# Substitutions in a minibinder against a Bacteroidota 3-hydroxyacyl-CoA dehydrogenase NAD binding domain-containing protein

A methionine on a target helix, surrounded by side chains from two binder helices, marks the site examined here. The target is a 3-hydroxyacyl-CoA dehydrogenase NAD binding domain-containing protein from Bacteroidota, and the binder is a 94-residue helical minibinder.

Target sequence: MKRSIKKVAVVGSGIMGSGIACHFANIGVQVRLFDIVPRDLTDKEKAKGLSLEDKVVRNRLVNDSLQKALKSKPSPIYHKDFAKRITTGNLEDDLHLISDCDWVIEVVVERLDIKKSVFEQIEKYRKPSSLITSNTSGMPIQYMNEMPIQLRSRF

Starting binder sequence: SEEEALVESLAREMGVSPEEVRRVVRRARRLGLRSAFSLAVYVFLAIMAEELEEIARELARAGDPLAEAIAEERDLHREMAEYHVEEILRRARQ

Structure prediction before any mutation:
Amino acid sequence: MKRSIKKVAVVGSGIMGSGIACHFANIGVQVRLFDIVPRDLTDKEKAKGLSLEDKVVRNRLVNDSLQKALKSKPSPIYHKDFAKRITTGNLEDDLHLISDCDWVIEVVVERLDIKKSVFEQIEKYRKPSSLITSNTSGMPIQYMNEMPIQLRSRF
Amino acid sequence: SEEEALVESLAREMGVSPEEVRRVVRRARRLGLRSAFSLAVYVFLAIMAEELEEIARELARAGDPLAEAIAEERDLHREMAEYHVEEILRRARQ
Repeated sequence: MKRSIKKVAVVGSGIMGSGIACHFANIGVQVRLFDIVPRDLTDKEKAKGLSLEDKVVRNRLVNDSLQKALKSKPSPIYHKDFAKRITTGNLEDDLHLISDCDWVIEVVVERLDIKKSVFEQIEKYRKPSSLITSNTSGMPIQYMNEMPIQLRSRF
Repeated sequence: SEEEALVESLAREMGVSPEEVRRVVRRARRLGLRSAFSLAVYVFLAIMAEELEEIARELARAGDPLAEAIAEERDLHREMAEYHVEEILRRARQ
């Protein structure tokens, strides 16, 4: 590859996002894996007296998704120590951490309201040299302003 | 079936038709991929590479120099998909 890819951000932790995170971790790449902050407490969290402001609640979706992937059979991670290359965060508190990532991969489930906000935040925080891939259109977002107008309307 | 449930889930995640995903999943299975996560990674990379190739072809027909940058992005996704398959198969032979 012509590019040096040492750190990747994966935005969205569904089956694709968690799988992609494990793939990069397996090949020695550091991964930041993100998902949304939950809007509601679970019954277990309510019983513990937790609030929507507690970090364990705010990161529940990304952490649960990653743990589900790591425990799946067969596991997408080749060695348990490779999972240490994956750090998790949420889109409200932690997305600024993509500033050191070489590639930002957006795989948030098709929710137009969420995708618009996520794109604005990714563009705000990413370093200028980073690649951006989104599962919405295939068009790398970093080239959208250079694209001929007739092709831009496809996206 | 389990495969069809995966196809429908991936199609929703990608925003593409189940038919397009099914074609790519079947290709991945012919290459030896079996697990849901290995198939999902391949589907993402392969479909992105196909979309980038179409965009690059359209830009090239228009003489737009952006075509080369888009083709490099396609190649990155294509290479990562190939590497993903090779790593899965190499680990399975251990």

Binder helices 1 and 3 meet that methionine, Met16, while helix 4 runs past target Trp103, His23 and Tyr78. All structures are computed, as is every judgment that a substitution strengthens, weakens or preserves binding. Each mutant is made from and compared with the current lead, initially the starting design.

## p.His77Phe

Binder His77, in helix 4, rests against target Trp103 and Thr133 and hydrogen-bonds to the latter. Here the predicted effect of phenylalanine is lower affinity, so the lead is unchanged. The new ring touches both residues but cannot form the bond, and binder Phe44 and Met48 lose contact with Thr133. Histidine probably helps organize this patch.

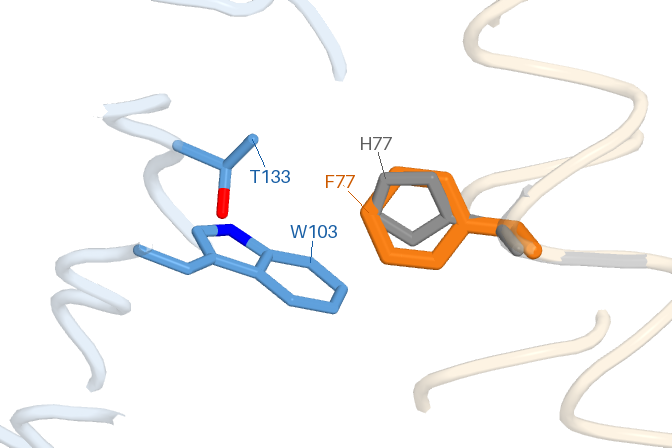
Binder p.His77Phe, with the old side chain in gray, the new one in orange, and target Trp103 and Thr133 in blue. Each close-up shows one of several predicted models, with close polar atoms joined by dashes; the text counts only contacts that most of the models share.

## p.Ser35Ala

Ser35, in a binder loop, contacts target Pro74. The alanine mutant is expected to bind far more weakly than the current lead and is dropped. It has no reliable modelled pose. The serine hydroxyl may stabilize the entry into helix 3, although the contacts do not establish this.

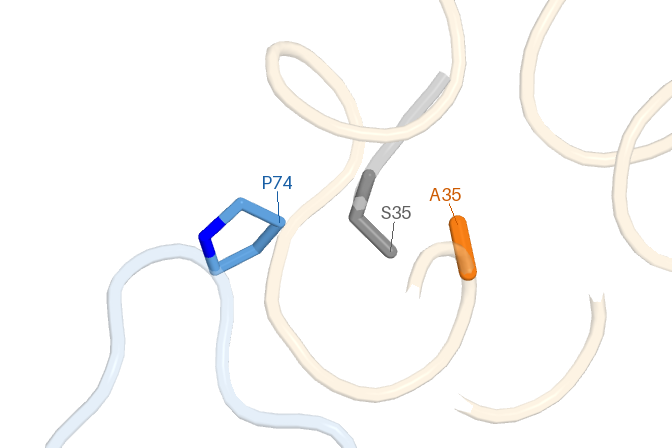
Binder p.Ser35Ala overlaid on the earlier pose, beside target Pro74.

## p.Glu13Arg/p.Ile70Thr

Binder Glu13, in helix 1, hydrogen-bonds to the backbone of target Ile15 and Met16, while binder Ile70, in helix 4, touches target Pro140. On evaluation, predicted binding is much weaker, and the pair is discarded. The mutant cannot be placed with confidence. Arginine's inability to accept bonds from backbone amides is a plausible cause, but neither substitution is isolated.

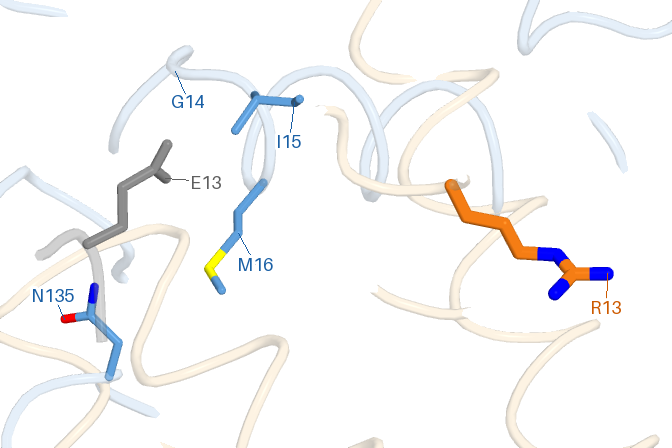
Binder p.Glu13Arg overlaid on the earlier pose, with target Gly14, Ile15, Met16 and Asn135.

## p.Ile88Glu

Binder Ile88, late in helix 4, lies against target Tyr78. Glutamate here raises predicted affinity, and this mutant becomes the current lead. Glu88 keeps the packing and adds a hydrogen bond to Tyr78, while binder Arg91 gains one to the backbone of target Ser75. These apparently outweigh the bonds lost by binder Glu51 and His84.

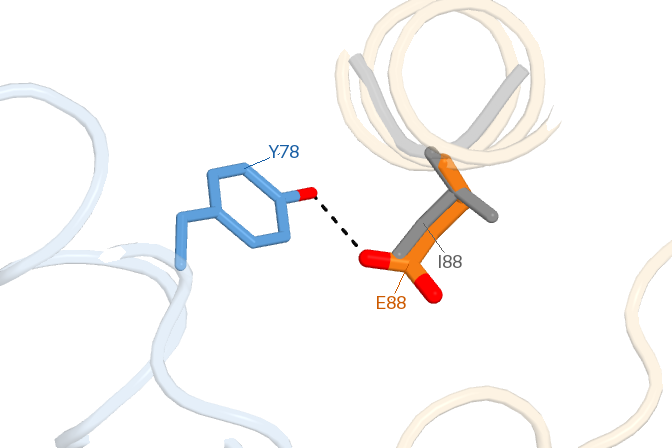
Binder p.Ile88Glu beside target Tyr78.

## p.Phe37Arg

Binder Phe37, in helix 3, sits among target Ile15, Gly19, Ala69 and Pro76. The arginine mutant is expected to show far weaker binding and is not retained. Arginine keeps these neighbors and hydrogen-bonds to target Ser18 and Ser72, but binder Glu13 loses its bonds to the target backbone. That loss, along with a charge in a largely nonpolar pocket, likely costs more than the new bonds return.

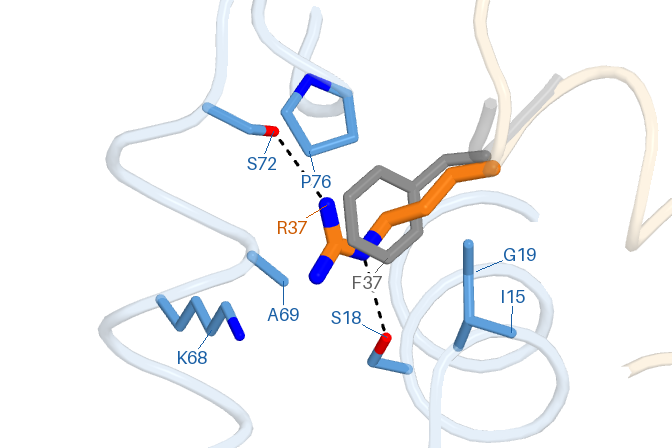
Binder p.Phe37Arg among target Ile15, Ser18, Gly19, Ala69, Ser72 and Pro76.

## p.Phe44Tyr

Binder Phe44, in helix 3, contacts target Met16, Ile20, Ile105, Val107 and Thr133. Evaluated with tyrosine, the binder is predicted to bind about as strongly as the current lead, which stays. The ring preserves the hydrophobic contacts, and Tyr44 hydrogen-bonds to Thr133 as binder His77 disengages from it. One bond seems simply to replace another.

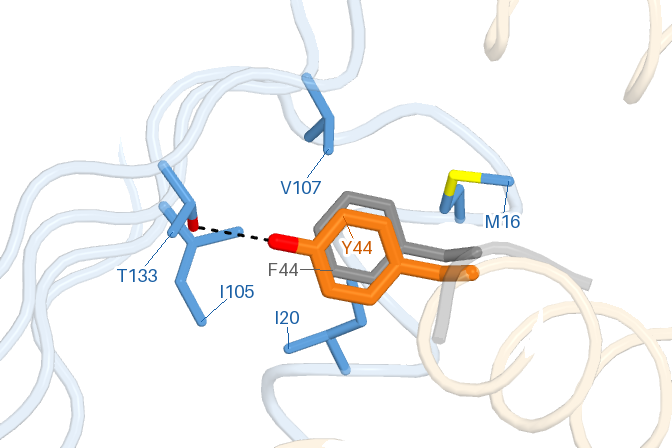
Binder p.Phe44Tyr with target Met16, Ile20, Ile105, Val107 and Thr133.

## p.Met48Ser

One helical turn further on, binder Met48 covers target strand residues Thr133 and Ser134. Serine sharply lowers predicted affinity and is rejected. It only grazes target Ser137, suggesting that it is too short to fill the space against the strand.

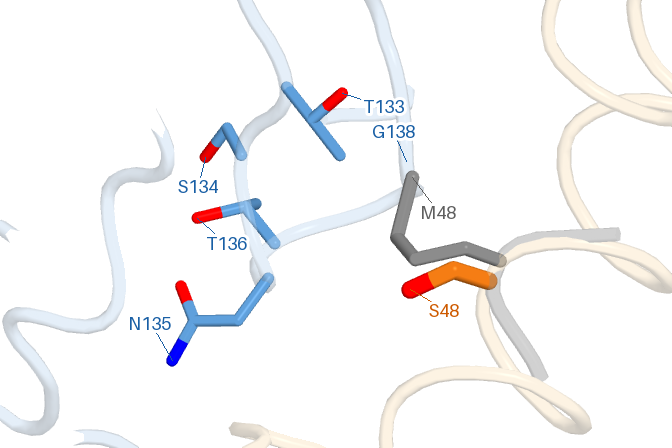
Binder p.Met48Ser near target Thr133, Ser134, Asn135, Thr136 and Gly138.

## p.Met80Arg

Binder Met80, in helix 4, nestles among the rings of target His23, Phe24 and Trp103. The arginine mutant is expected to bind more weakly, so methionine stays. Arg80 loses Trp103 and merely brushes target His23, Phe24 and Ile27, probably because its charged tip suits this mostly nonpolar surface poorly.

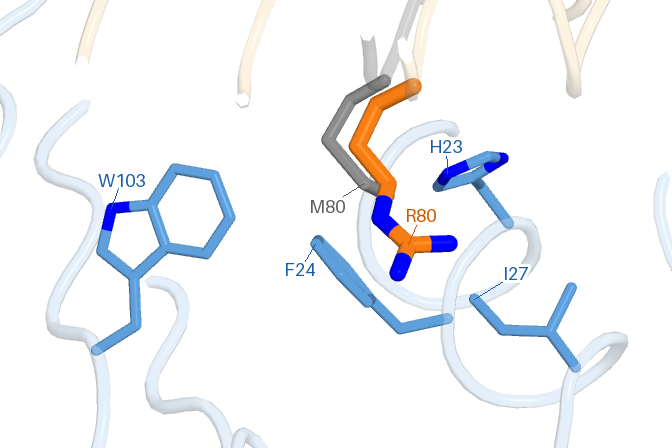
Binder p.Met80Arg with target His23, Phe24, Ile27 and Trp103.

## p.His84Arg

Binder His84, in helix 4, leans on target His23. Evaluation of the arginine mutant predicts far weaker binding, and it is set aside. No dependable pose emerges, so a poor fit of the longer, charged side chain remains conjecture.

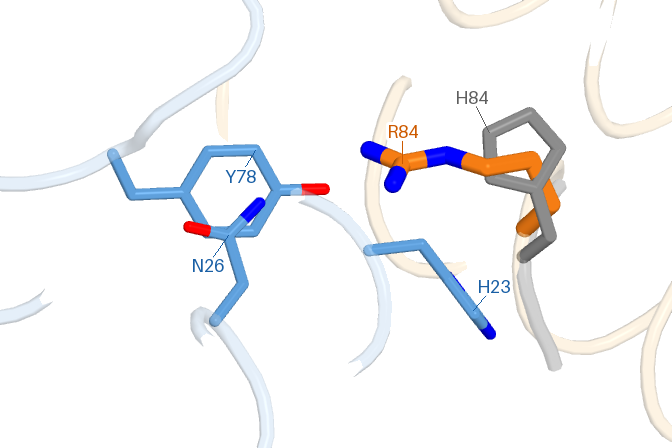
Binder p.His84Arg overlaid on the earlier pose, with target His23, Asn26 and Tyr78.

## p.Glu72Tyr/p.Glu88Ile

In binder helix 4, Glu72 has no persistent target partner, whereas Glu88 hydrogen-bonds to target Tyr78. Together these substitutions greatly lower predicted affinity, and neither is kept. Tyr72 scarcely reaches target Arg3, and Ile88 only skims Tyr78. Losing the bond fits the earlier preference for glutamate at 88, but the share due to Tyr72 is unknown.

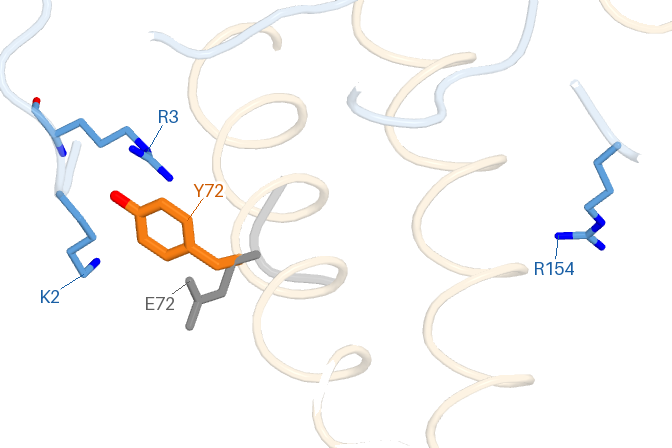
Binder p.Glu72Tyr near target Lys2, Arg3 and Arg154.

## p.Ser9Glu/p.Leu66Asp

Binder Ser9, in helix 1, makes marginal contact with target Ile15, and binder Leu66, in helix 4, touches target Ser153 in the current lead. The double mutant is expected to bind more strongly, and both substitutions are carried forward. The pose shifts: Glu9 settles against Ile15, Asp66 meets target Ile149, and binder Glu51 gains a salt bridge to target Arg154. Any of these could contribute, so neither substitution can be credited alone.

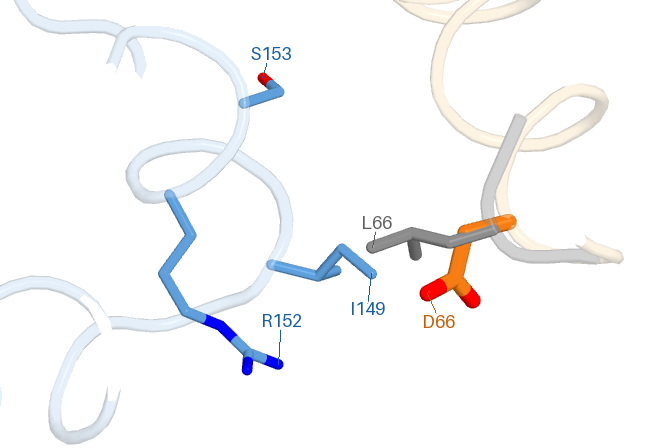
Binder p.Leu66Asp with target Ile149, Arg152 and Ser153.

## p.Glu87Leu

Binder Glu87, in helix 4, also lies against target Tyr78. Evaluated with leucine, the binder shows stronger computed binding and becomes the current lead. The contact partner is unchanged, but a nonpolar side chain plausibly suits the aromatic ring better than a carboxylate does.

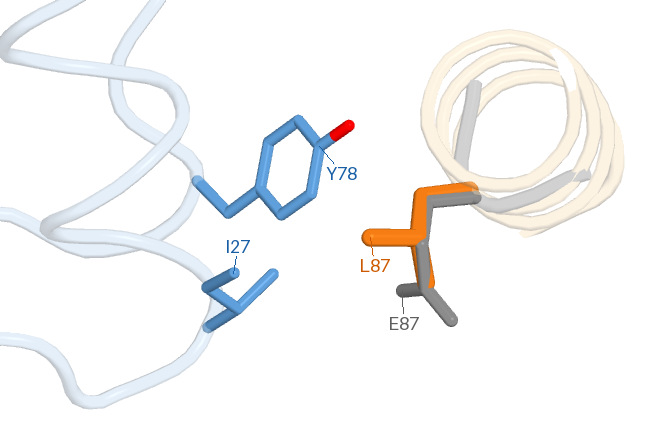
Binder p.Glu87Leu with target Ile27 and Tyr78.

## p.Phe44Arg

Binder Phe44 still occupies the pocket lined by target Met16, Ile20, Ile105 and Val107. Arginine here causes a large drop in predicted affinity and is discarded. The model finds no convincing placement. Given that tyrosine is tolerated, the pocket appears to accept an aromatic ring but resist a buried charge.

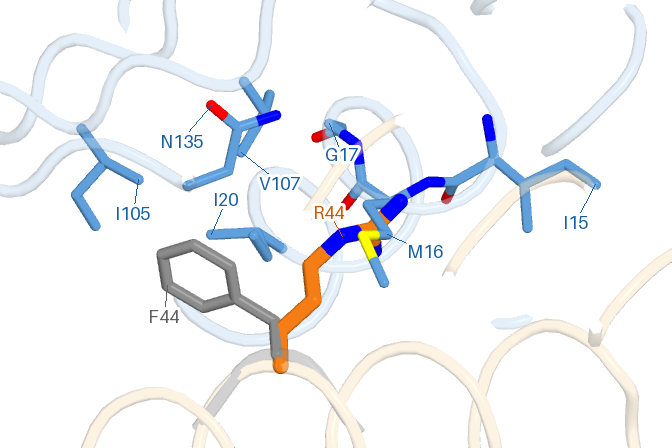
Binder p.Phe44Arg overlaid on the earlier pose, with target Met16, Ile20, Ile105 and Val107.

## p.Leu59Val

Binder Leu59, in helix 3, has no lasting target contact in the current lead. The valine mutant is expected to bind on par with the lead and is not adopted. Valine likewise finds no steady partner, which probably explains the tolerance. The salt bridge from binder Glu51 to target Arg154 disappears without evident cost.

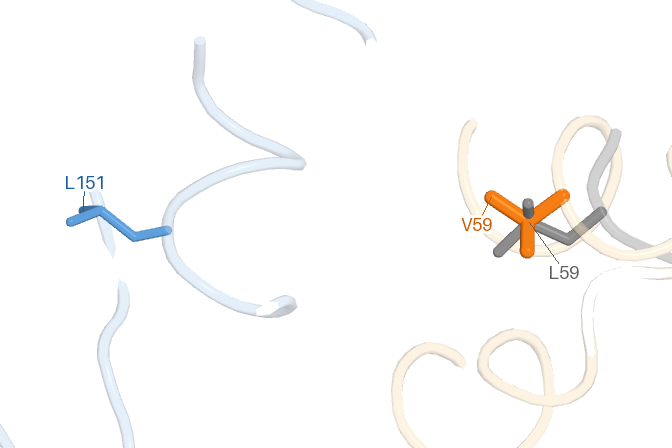
Binder p.Leu59Val near target Leu151.

## p.Met80Tyr

Binder Met80 contacts target His23, Phe24 and Trp103. On evaluation, the tyrosine mutant roughly matches the current lead in predicted binding, and methionine remains. Tyr80 keeps Phe24 and Trp103 while exchanging His23 for target Ile27. Unlike arginine, this bulky neutral residue seems to provide equivalent packing.

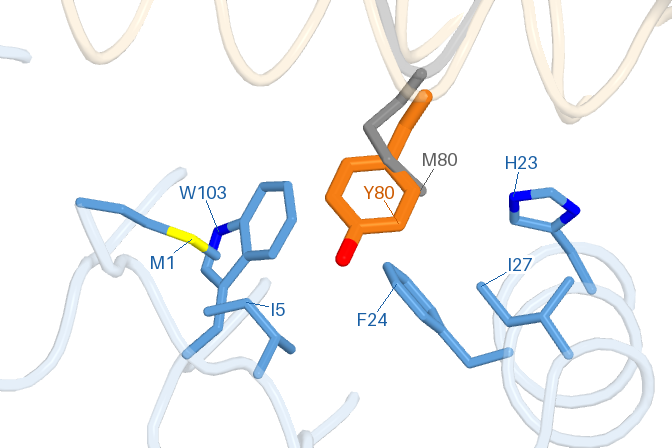
Binder p.Met80Tyr among target His23, Phe24, Ile27 and Trp103.

## p.Met48Gly/p.Leu87Val

Binder Met48 and Leu87 rest on target Thr133 and Tyr78, respectively. This pair lowers predicted affinity steeply and is dropped. Val87 still touches Tyr78, but Gly48 leaves Thr133, and binder His77 loses its hydrogen bond to that threonine. A gap at 48 may be responsible, though this mutant cannot separate the two effects.

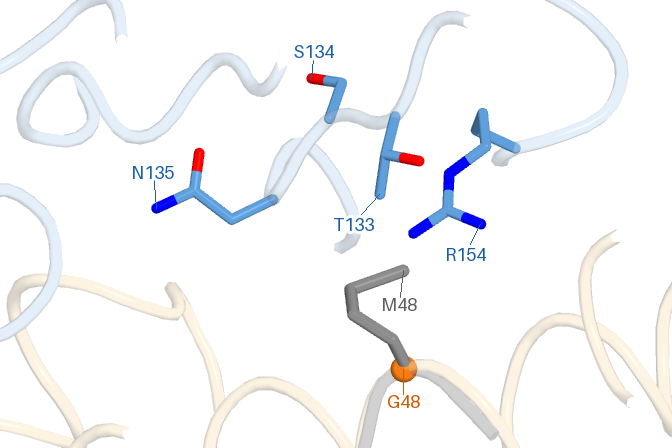
Binder p.Met48Gly in the double mutant, with target Thr133, Ser134, Asn135 and Arg154.

## p.Leu59Lys

Binder Leu59, still without a steady target partner, is changed to lysine. Binding is expected to be comparable, and the lead is unchanged. Lys59 only brushes target Phe155, while binder Glu51 trades its salt bridge for a hydrogen bond to target Ser137. As with valine, the position looks peripheral.

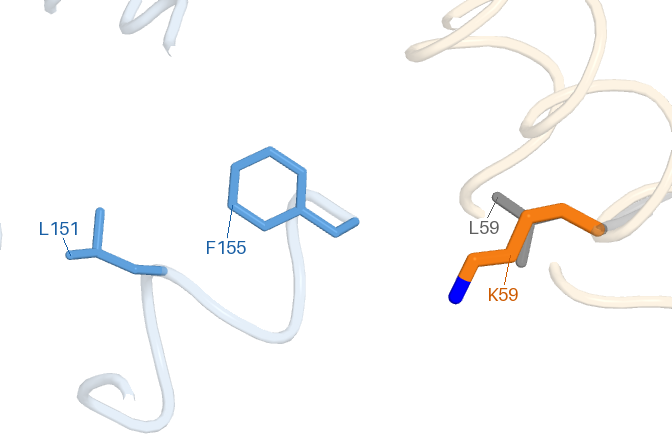
Binder p.Leu59Lys near target Leu151 and Phe155.

## p.Met48Gly

Binder Met48, which contacts target Thr133, is now replaced with Leu87 left intact. Glycine lowers predicted affinity and is not kept. It makes no stable target contact, and binder His77 releases Thr133; a new bond to that residue from binder Glu73 apparently fails to compensate. The loss is smaller than in the double mutant, suggesting that p.Leu87Val adds to the penalty there.

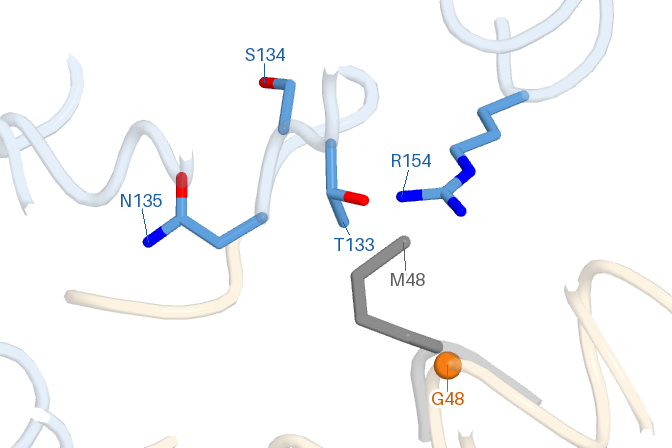
Binder p.Met48Gly alone, with target Thr133, Ser134, Asn135 and Arg154.

## p.Ser9Glu/p.Leu66Asp/p.Glu87Leu/p.Ile88Glu

The best design overall carries these four substitutions. It is predicted to bind far better than the starting design, and its interface is modelled with confidence.

Final binder sequence: SEEEALVEELAREMGVSPEEVRRVVRRARRLGLRSAFSLAVYVFLAIMAEELEEIARELARAGDPDAEAIAEERDLHREMAEYHVELELRRARQ

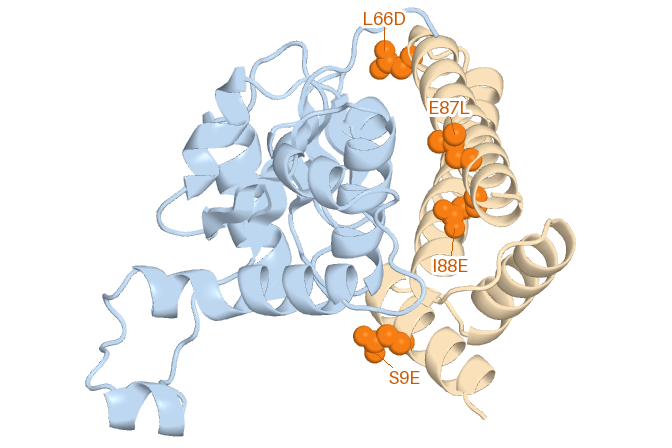
The final complex, with the target in pale blue, the binder in pale orange and the substituted side chains as orange spheres.

The predictions favor a hydrophobic face on binder helix 3: phenylalanine at 37 against target Ile15 and Pro76, phenylalanine or tyrosine at 44 beside target Met16 and Ile20, and methionine at 48 over target Thr133. On helix 4, they favor methionine or tyrosine at 80 against target Phe24 and Trp103, and nonpolar Leu87 with hydrogen-bonding Glu88 around target Tyr78.

Among polar binder residues, they support keeping Ser35, His84, His77 with its bond to target Thr133, and probably Glu13 with its bonds to the target backbone. Glu9 and Asp66 are supported only as a pair, while position 59 tolerates valine or lysine. They disfavor arginine at 37, 44, 80 or 84, very small residues at 48, and the nonpolar replacements tried at 35 and 77.